Target, a DUF6922 domain-containing protein from Bacteroidota: MNTPKPHITDLSSHIFWDTDINSLDFESDAKLITHRVLEYGVLSDWQLIKKFYGLPKIKEIAVSLRTLDDVTLAFLCTIFHLQKTDFRCYRLRQSTGNSWTY

Starting binder, a nanobody: QVQLQESGGGLVQAGGSLRLSCAASGTGFSIYLMGWYRQAPGKEREFVAAIFENGFAFYADSVKGRFTISRDNAKNTVYLQMNSLKPEDTAVYYCAVRTFNRRTGESYRYWGQGTQVTVSS

In silico complex, binder last:
């Protein structure tokens, strides 16, 4: 990595409402961090994980997440040039017949 | 705290254009994402377009190239320019915003009441 490792407190603290933020590791908790930033983070949080993890890693994580709201899903489809069916959350949603964003 | 007022809906013939507006009012919040959803009778509400505070915009595949989203940050207003309208675009269009409180960092999601767009064949 050419990018310095960010400190976990550089992320908005409110997205970790149920976890002591100081117990998180940017590398080993990448899935949790990415999910919270995508769903609840502000633009600066997104730019931070994009710089540190890179788009390929974010893409890999994002397609494996069980839940994403419709706006987040559309954003990810746009930036990664993917279809909704490439996402686990969308396939799970179709099997239950429910929308998780309403 | 945030109130949304949509306008610009109406009846238009296929191939026509409409421009929707949504003004957000309130204090103490930053509005980092503004967008539009739509819902046709008997169908699920679907994402149409959204735009970040920095101007990055993204669209559903069904409207790319025909619709353009823009925002005026000074007025906290988002616009949806809809060109080359088709009967399939007939729906109630909802403004939606995501905010965060600068003091607390809390984020909130707000929906407008909707505006009807009807495209006749």
């Amino acid at each position: 990595m050419n990018t310095p490792k960010p400190h976990i407190t550089d992320l908005s603290s409110h997205i970790f409402w149920d976890t002591d933020i100081n117990s998180l590791d940017f590398e080993s908790d990448a899935k949790l961090i990415t999910h919270r930033v995508l769903e609840y983070g502000v633009l600066s949080d997104w730019q931070l994980i994009k710089k540190f993890y890179g788009l390929p890693k974010i893409k890999e994580i994002a397609v494996s997440l069980r839940t994403l709201d419709d706006v987040t899903l559309a954003f990810l489809c746009t930036i990664f040039h993917l279809q909704k069916t490439d996402f686990r959350c969308y396939r799970l949603r179709q099997s239950t017949g429910n929308s998780w964003t309403y | 705290q945030v109130q949304l007022q949509e306008s610009g809906g109406g009846l238009v013939q296929a191939g026509g254009s409409l421009r929707l507006s949504c003004a957000a009012s309130g204090t103490g919040f930053s509005i980092y994402l503004m967008g539009w959803y739509r819902q046709a009778p008997g169908k699920e509400r679907e994402f149409v377009a959204a735009i970040f505070e920095n101007g990055f915009a993204f669209y559903a595949d069904s409207v790319k190239g025909r619709f353009t989203i823009s925002r005026d940050n000074a007025k906290n207003t988002v616009y949806l320019q809809m060109n080359s309208l088709k009967p399939e675009d007939t729906a109630v269009y909802y403004c939606a915003v995501r905010t965060f409180n600068r003091r607390t960092g809390e984020s909130y999601r707000y929906w407008g009441q909707g505006t009807q767009v009807t495209v006749s064949s």

The site combines helical target residues, including His14, Glu39, Tyr40, Leu43, Val71, Thr72, Ala74, Phe75, Thr78 and Ile79, with the loop residues Trp17, Gly41, Val42 and Asp69. It offers mostly nonpolar surface, along with the negative charges of Glu39 and Asp69. Numbering is sequential along each chain, not by an antibody scheme.

All structures and outcomes here come from computation, not from an assay. Each variant carries swaps in the binder and is compared with the working design, the best so far, which is initially the starting nanobody.

Relative to the working design, Y32D with F52N is predicted to make a much poorer binder. Tyr32 in CDR1 originally rests on target Val42, and Phe52 in CDR2 on target Leu43 and Phe75. The variant cannot be placed reliably, perhaps because two small polar groups cover this hydrophobic patch poorly.

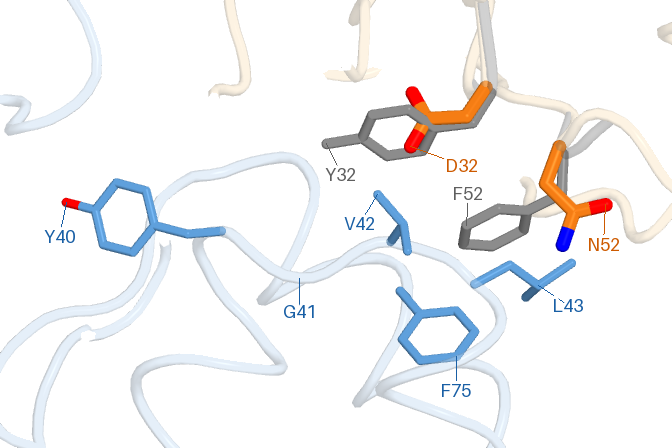
Y32D and F52N overlaid on the earlier pose near target Val42, Leu43 and Phe75, with old side chains gray, new ones orange and target residues blue. In every panel, a dashed line is a polar contact in that particular model; the text follows the consensus of the predictions, so the two can differ.

After F58D, R98K and S107V, predicted binding deteriorates sharply. Phe58 in CDR2 lies against target Val71, Ala74, Phe75 and Thr78, where a carboxylate would be costly to bury. In CDR3, Arg98 forms a salt bridge with target Asp69, while Ser107 only grazes the target. No dependable structure emerges to separate these effects.

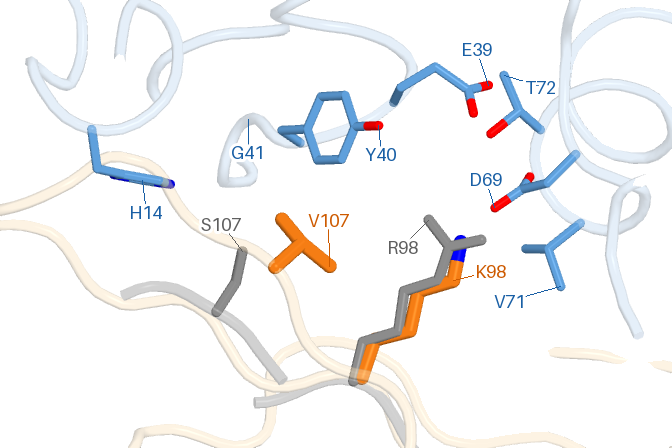
R98K and S107V overlaid on the earlier pose near target Tyr40, Asp69 and Val71.

The F58L and F100I variant is expected to be far less able to bind. Both swaps keep hydrophobic character but remove a ring, one from the target's Val71 helix and one, in CDR3, from target Val42. The binding mode becomes uncertain, suggesting that hydrophobicity alone is not enough at one or both positions.

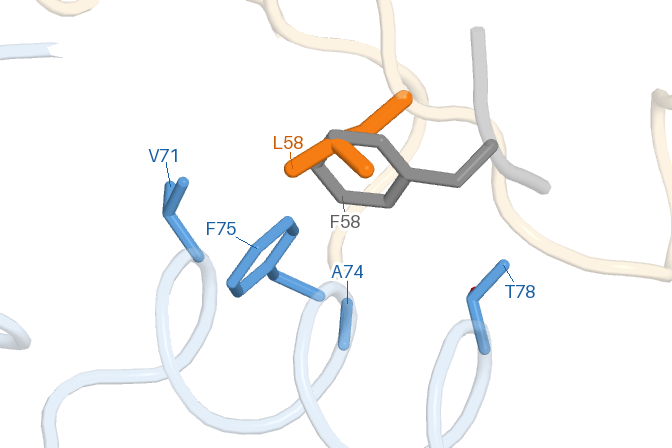
F58L beside target Val71, Ala74, Phe75 and Thr78.

Modelling suggests that F58H with G105N leaves affinity much lower than before. Histidine offers the target helix a smaller, more polar ring, and asparagine replaces a CDR3 glycine whose backbone hydrogen-bonds to target His14. With no trustworthy pose, either swap could be responsible.

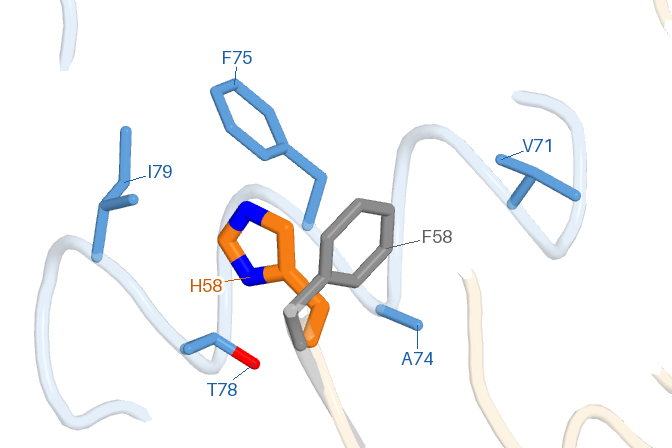
F58H overlaid on the earlier pose near target Val71, Phe75 and Thr78.

Together, F52Y and F58W make a far poorer binder in the prediction. Both positions stay aromatic, but one gains a hydroxyl near target Leu43 and Phe75 and the other gains bulk against the helix. The complex is too uncertain to show whether either is accommodated.

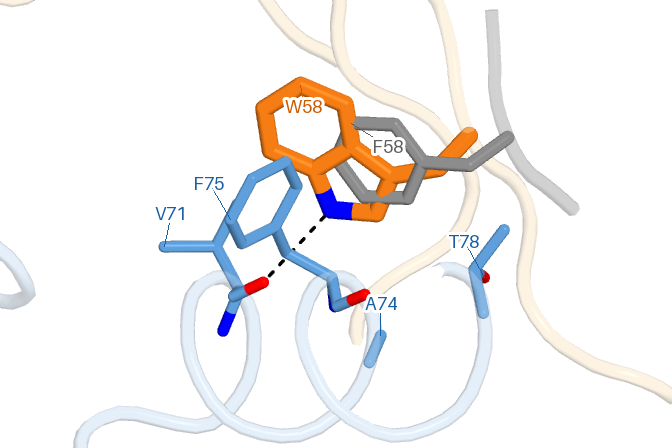
F58W beside target Val71, Ala74, Phe75 and Thr78.

With Y32N and R109L, computed binding falls steeply. Arg109 in CDR3 pairs with target Asp69 and hydrogen-bonds to the backbone of target Glu39, and leucine can do neither. The ring on target Val42 goes too, and no clear pose remains.

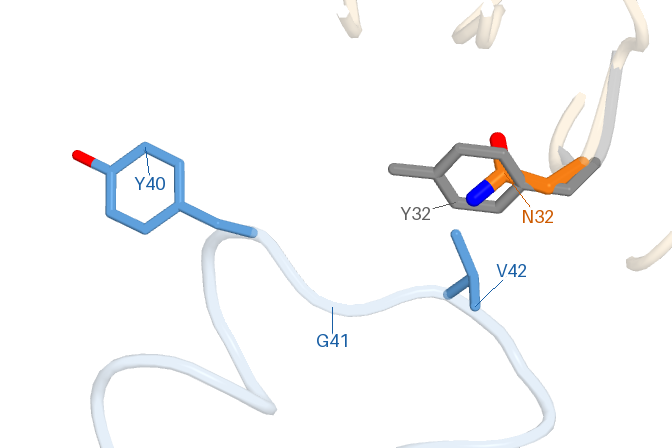
Y32N overlaid on the earlier pose near target Tyr40, Gly41 and Val42.

The variant carrying F58M and G105S is predicted to be much less able to bind. Methionine trades a flat, rigid face on the target helix for a flexible chain, while serine may restrict the backbone that reaches target His14. The new contacts cannot be determined.

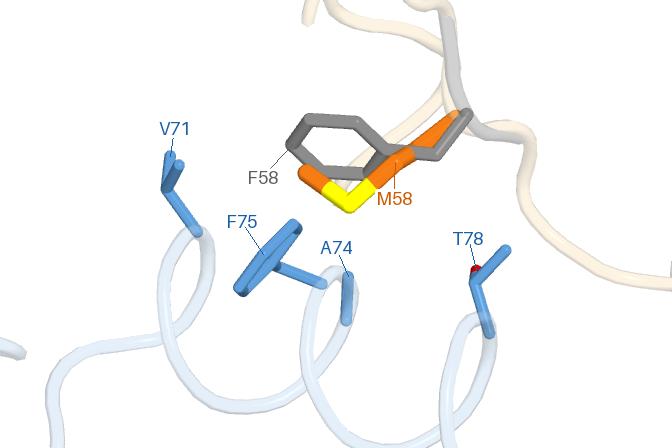
F58M overlaid on the earlier pose near target Val71, Ala74, Phe75 and Thr78.

F58H, S107T and R109S leave modelled affinity far below that of the working design. The change at the peripheral position 107 is modest, but the others weaken the ring's nonpolar character and remove a salt bridge to target Asp69. Those are plausible causes, although the pose is unresolved.

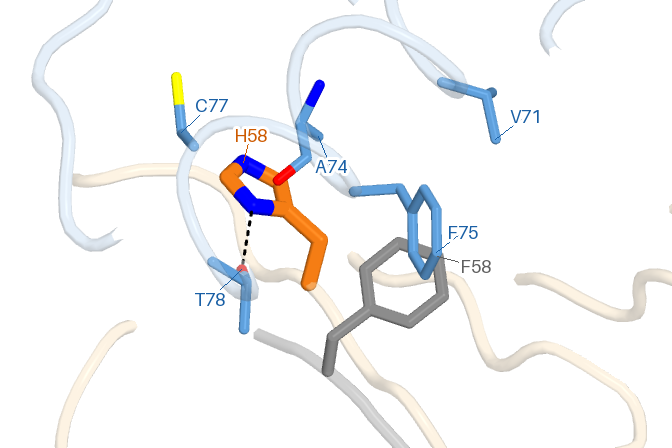
F58H beside target Val71, Ala74, Phe75 and Thr78.

Relative to the working design, S107F with R109Y is expected to give a much poorer binder. Ser107 sits at the edge of target His14 and Tyr40, and Arg109 faces target Asp69. Exchanging a positive charge for bulky neutral rings may suit this acidic region badly, and no reliable arrangement is found.

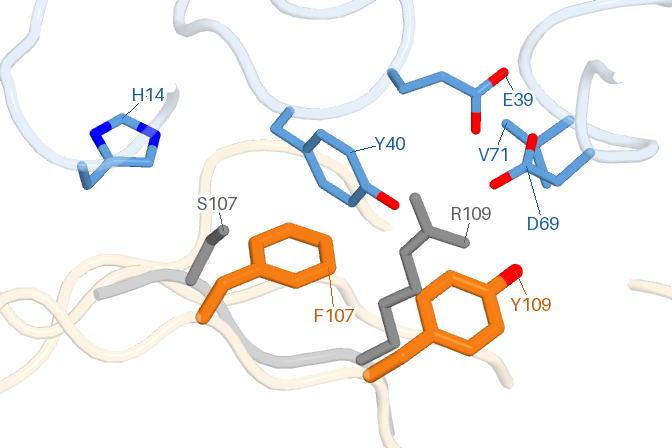
S107F and R109Y near target His14, Glu39, Tyr40 and Asp69.

Following F52V and R109H, predicted binding worsens greatly. Valine has less reach toward target Leu43 and Phe75, and histidine, short and mostly uncharged, is an unlikely substitute in the salt bridge. The variant's placement is again doubtful.

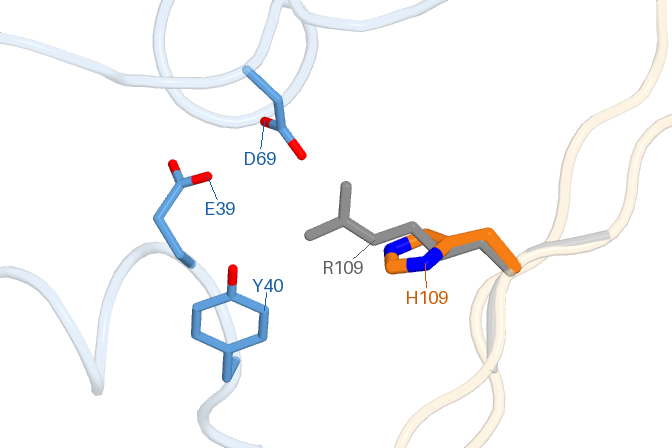
R109H overlaid on the earlier pose near target Glu39, Tyr40 and Asp69.

The L33V, Y59N and G105H variant is computed to be less able to bind. Leu33 in CDR1 and Tyr59 in CDR2 only brush target Val71 and Thr78, respectively, whereas Gly105 bonds to target His14. No settled pose is available to explain the decline.

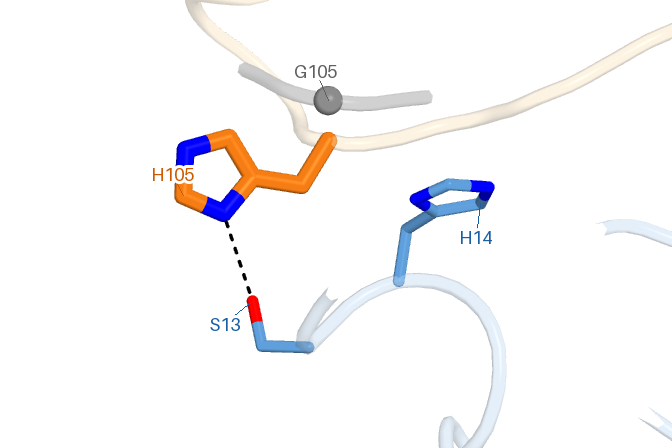
G105H near target Ser13 and His14.

The model suggests that F100P with G105N leaves affinity higher than before. The binder shifts, and Pro100 packs on target His14 as well as Val42. Asn105 only skims target Tyr40, and both the Gly105 hydrogen bond and the bond from binder Arg109 to target Glu39 disappear. Proline may stiffen CDR3 in a shape that fits better, though neither swap is tested alone. This variant becomes the working design.

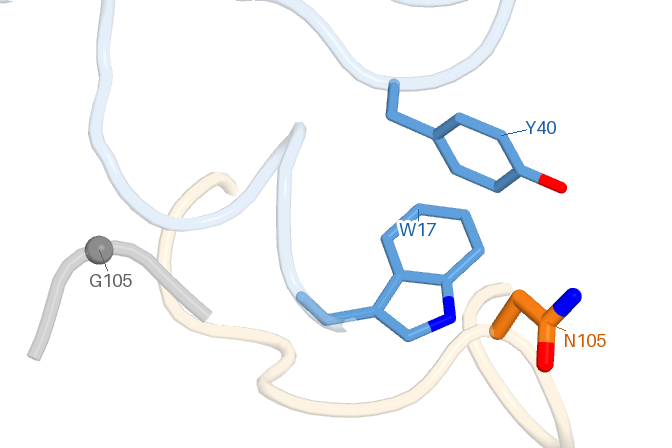
G105N near target Trp17 and Tyr40, with the old binder overlaid on the new pose.

F58W and S107K together make a far better binder in the prediction. Trp58 keeps the phenylalanine's packing and adds a hydrogen bond to the backbone of target Val71, which an indole NH can donate. Ser107 had no stable contact, but Lys107 lies along target Glu39, Tyr40 and Asp69 and forms salt bridges with both acids. Binder Glu53 also reaches target Leu43. The earlier result with F58W may therefore reflect its partner swap or the earlier CDR3. Both swaps are carried forward.

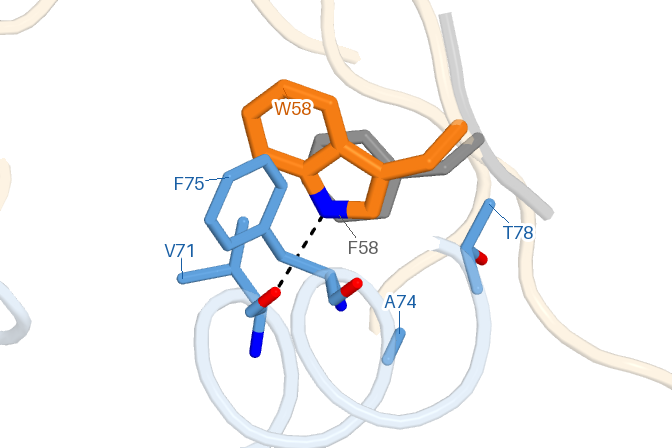
F58W beside target Val71, Ala74, Phe75 and Thr78.

After N54R and Y108W, predicted binding remains comparable. Arg54 in CDR2 packs on target Leu43 as asparagine did. Trp108 in CDR3 turns a glancing contact with target Val71 into packing and also meets target Tyr102, but binder Glu53 leaves target Leu43. These changes may cancel, and the working design stays as it is.

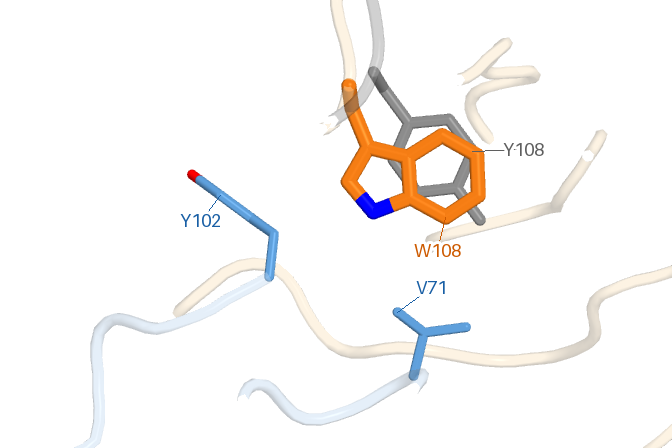
Y108W beside target Val71 and Tyr102.

The Y32S, F52W and R98T variant is expected to be better able to bind. In the working design, Tyr32 hydrogen-bonds to the target backbone at Tyr40 and Gly41; Ser32 bonds to that of Leu43 instead and still touches Val42. Trp52 covers target Val42 and Leu43, giving up Phe75. Thr98 loses the arginine's bond to the backbone of target Glu39, but binder Lys107 takes it up and also bonds to target Thr72, while the backbone of binder Pro100 bonds to target His14. The smaller residues may make room for the tryptophan and lysine. All three swaps are kept.

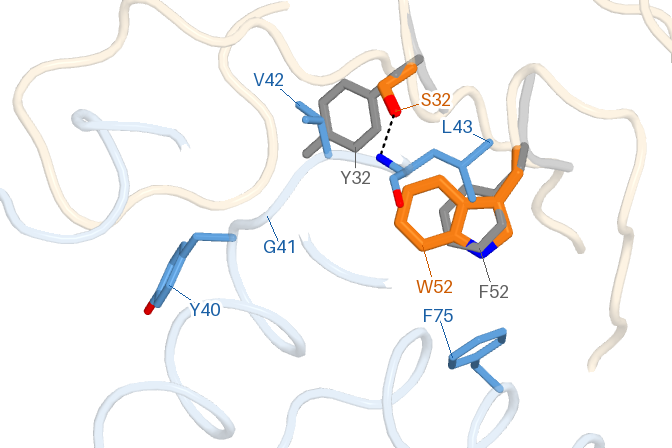
Y32S and F52W near target Tyr40, Gly41, Val42, Leu43 and Phe75.

Modelling indicates that N54D with Y108W raises affinity. Asp54 still packs on target Leu43 and Trp108 on target Val71, while binder Glu53 loses its contact with Leu43, so the contacts do not explain the gain. Nor does the earlier Y108W variant isolate the aspartate, since its background differs. This pair joins the working design.

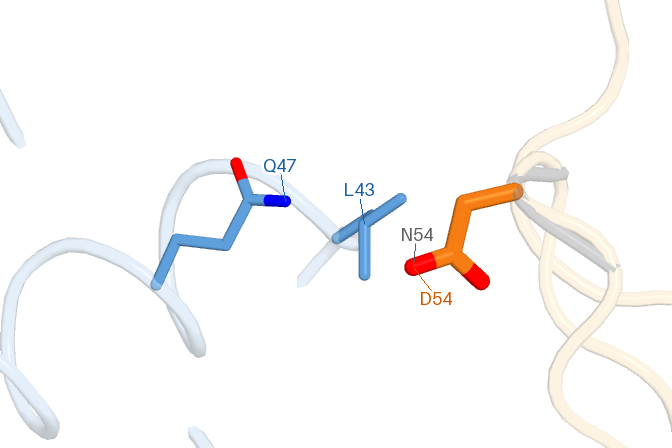
N54D near target Leu43 and Gln47.

Relative to the working design, Y59N with T99S is predicted to give an equivalent binder. Position 59 only grazes target Ala74 with either side chain, and position 99 in CDR3 makes no lasting contact. Binder Phe56 loses its packing on target Thr78 at little apparent cost. Neither swap is retained.

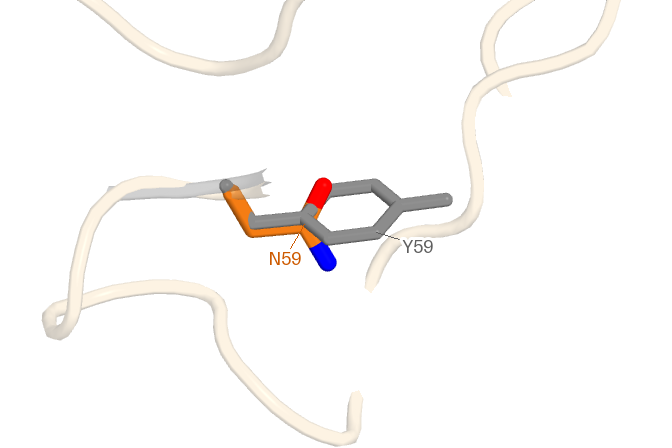
Y59N, with no target residue close enough to be drawn.

With W58M and N105W, computed binding deteriorates sharply. Methionine can supply neither the broad ring on the target helix nor the hydrogen bond to Val71. Asn105 by now packs on target Trp17, where a tryptophan may be too large. No credible pose distinguishes these explanations, and the working design is unchanged.

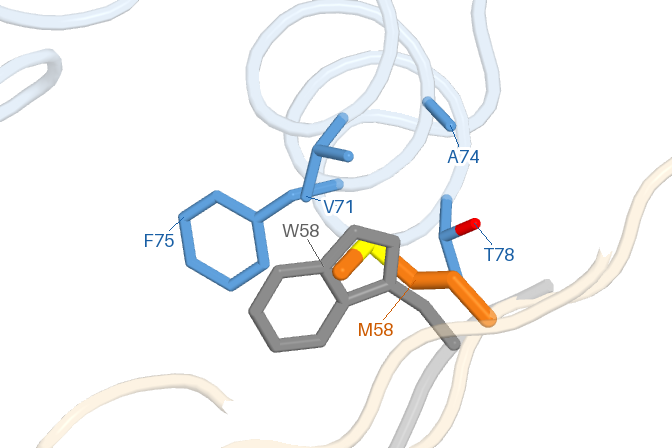
W58M beside target Val71, Ala74, Phe75 and Thr78.

The best design overall carries Y32S, F52W, N54D, F58W, R98T, F100P, G105N, S107K and Y108W. Its interface is modelled with confidence, and it is predicted to bind far better than the starting nanobody.

Final sequence: QVQLQESGGGLVQAGGSLRLSCAASGTGFSISLMGWYRQAPGKEREFVAAIWEDGFAWYADSVKGRFTISRDNAKNTVYLQMNSLKPEDTAVYYCAVTTPNRRTNEKWRYWGQGTQVTVSS

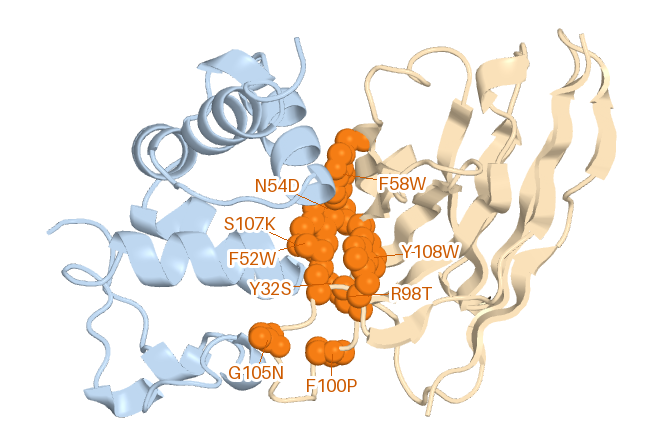
The final complex, with the target pale blue, the binder pale orange and side chains that differ from the start as orange spheres.

The predictions favor aromatic cover of the target helix from Val71 to Ile79, supplied by binder Trp58, Phe56, Trp108 and framework Phe47, with Trp58 also bonding to the backbone. At target Val42 and Leu43, they favor binder Trp52 alongside a small hydrogen-bonding Ser32, a compact Pro100 and Asp54. The acidic region around target Glu39 and Asp69 appears to suit a long, positive side chain, finally Lys107, while binder Arg103 and Asn105 rest on target Trp17. Binder positions 59 and 99 seem to matter little.

The predictions disfavor variants that put anything other than phenylalanine or tryptophan at binder position 58, shrink position 52, or place histidine or tryptophan at 105. Replacing Arg109 also fares poorly in the starting background. Because swaps always come in groups, these preferences are inferences about combinations, and a swap that accompanies a predicted loss in one setting can accompany a gain in another.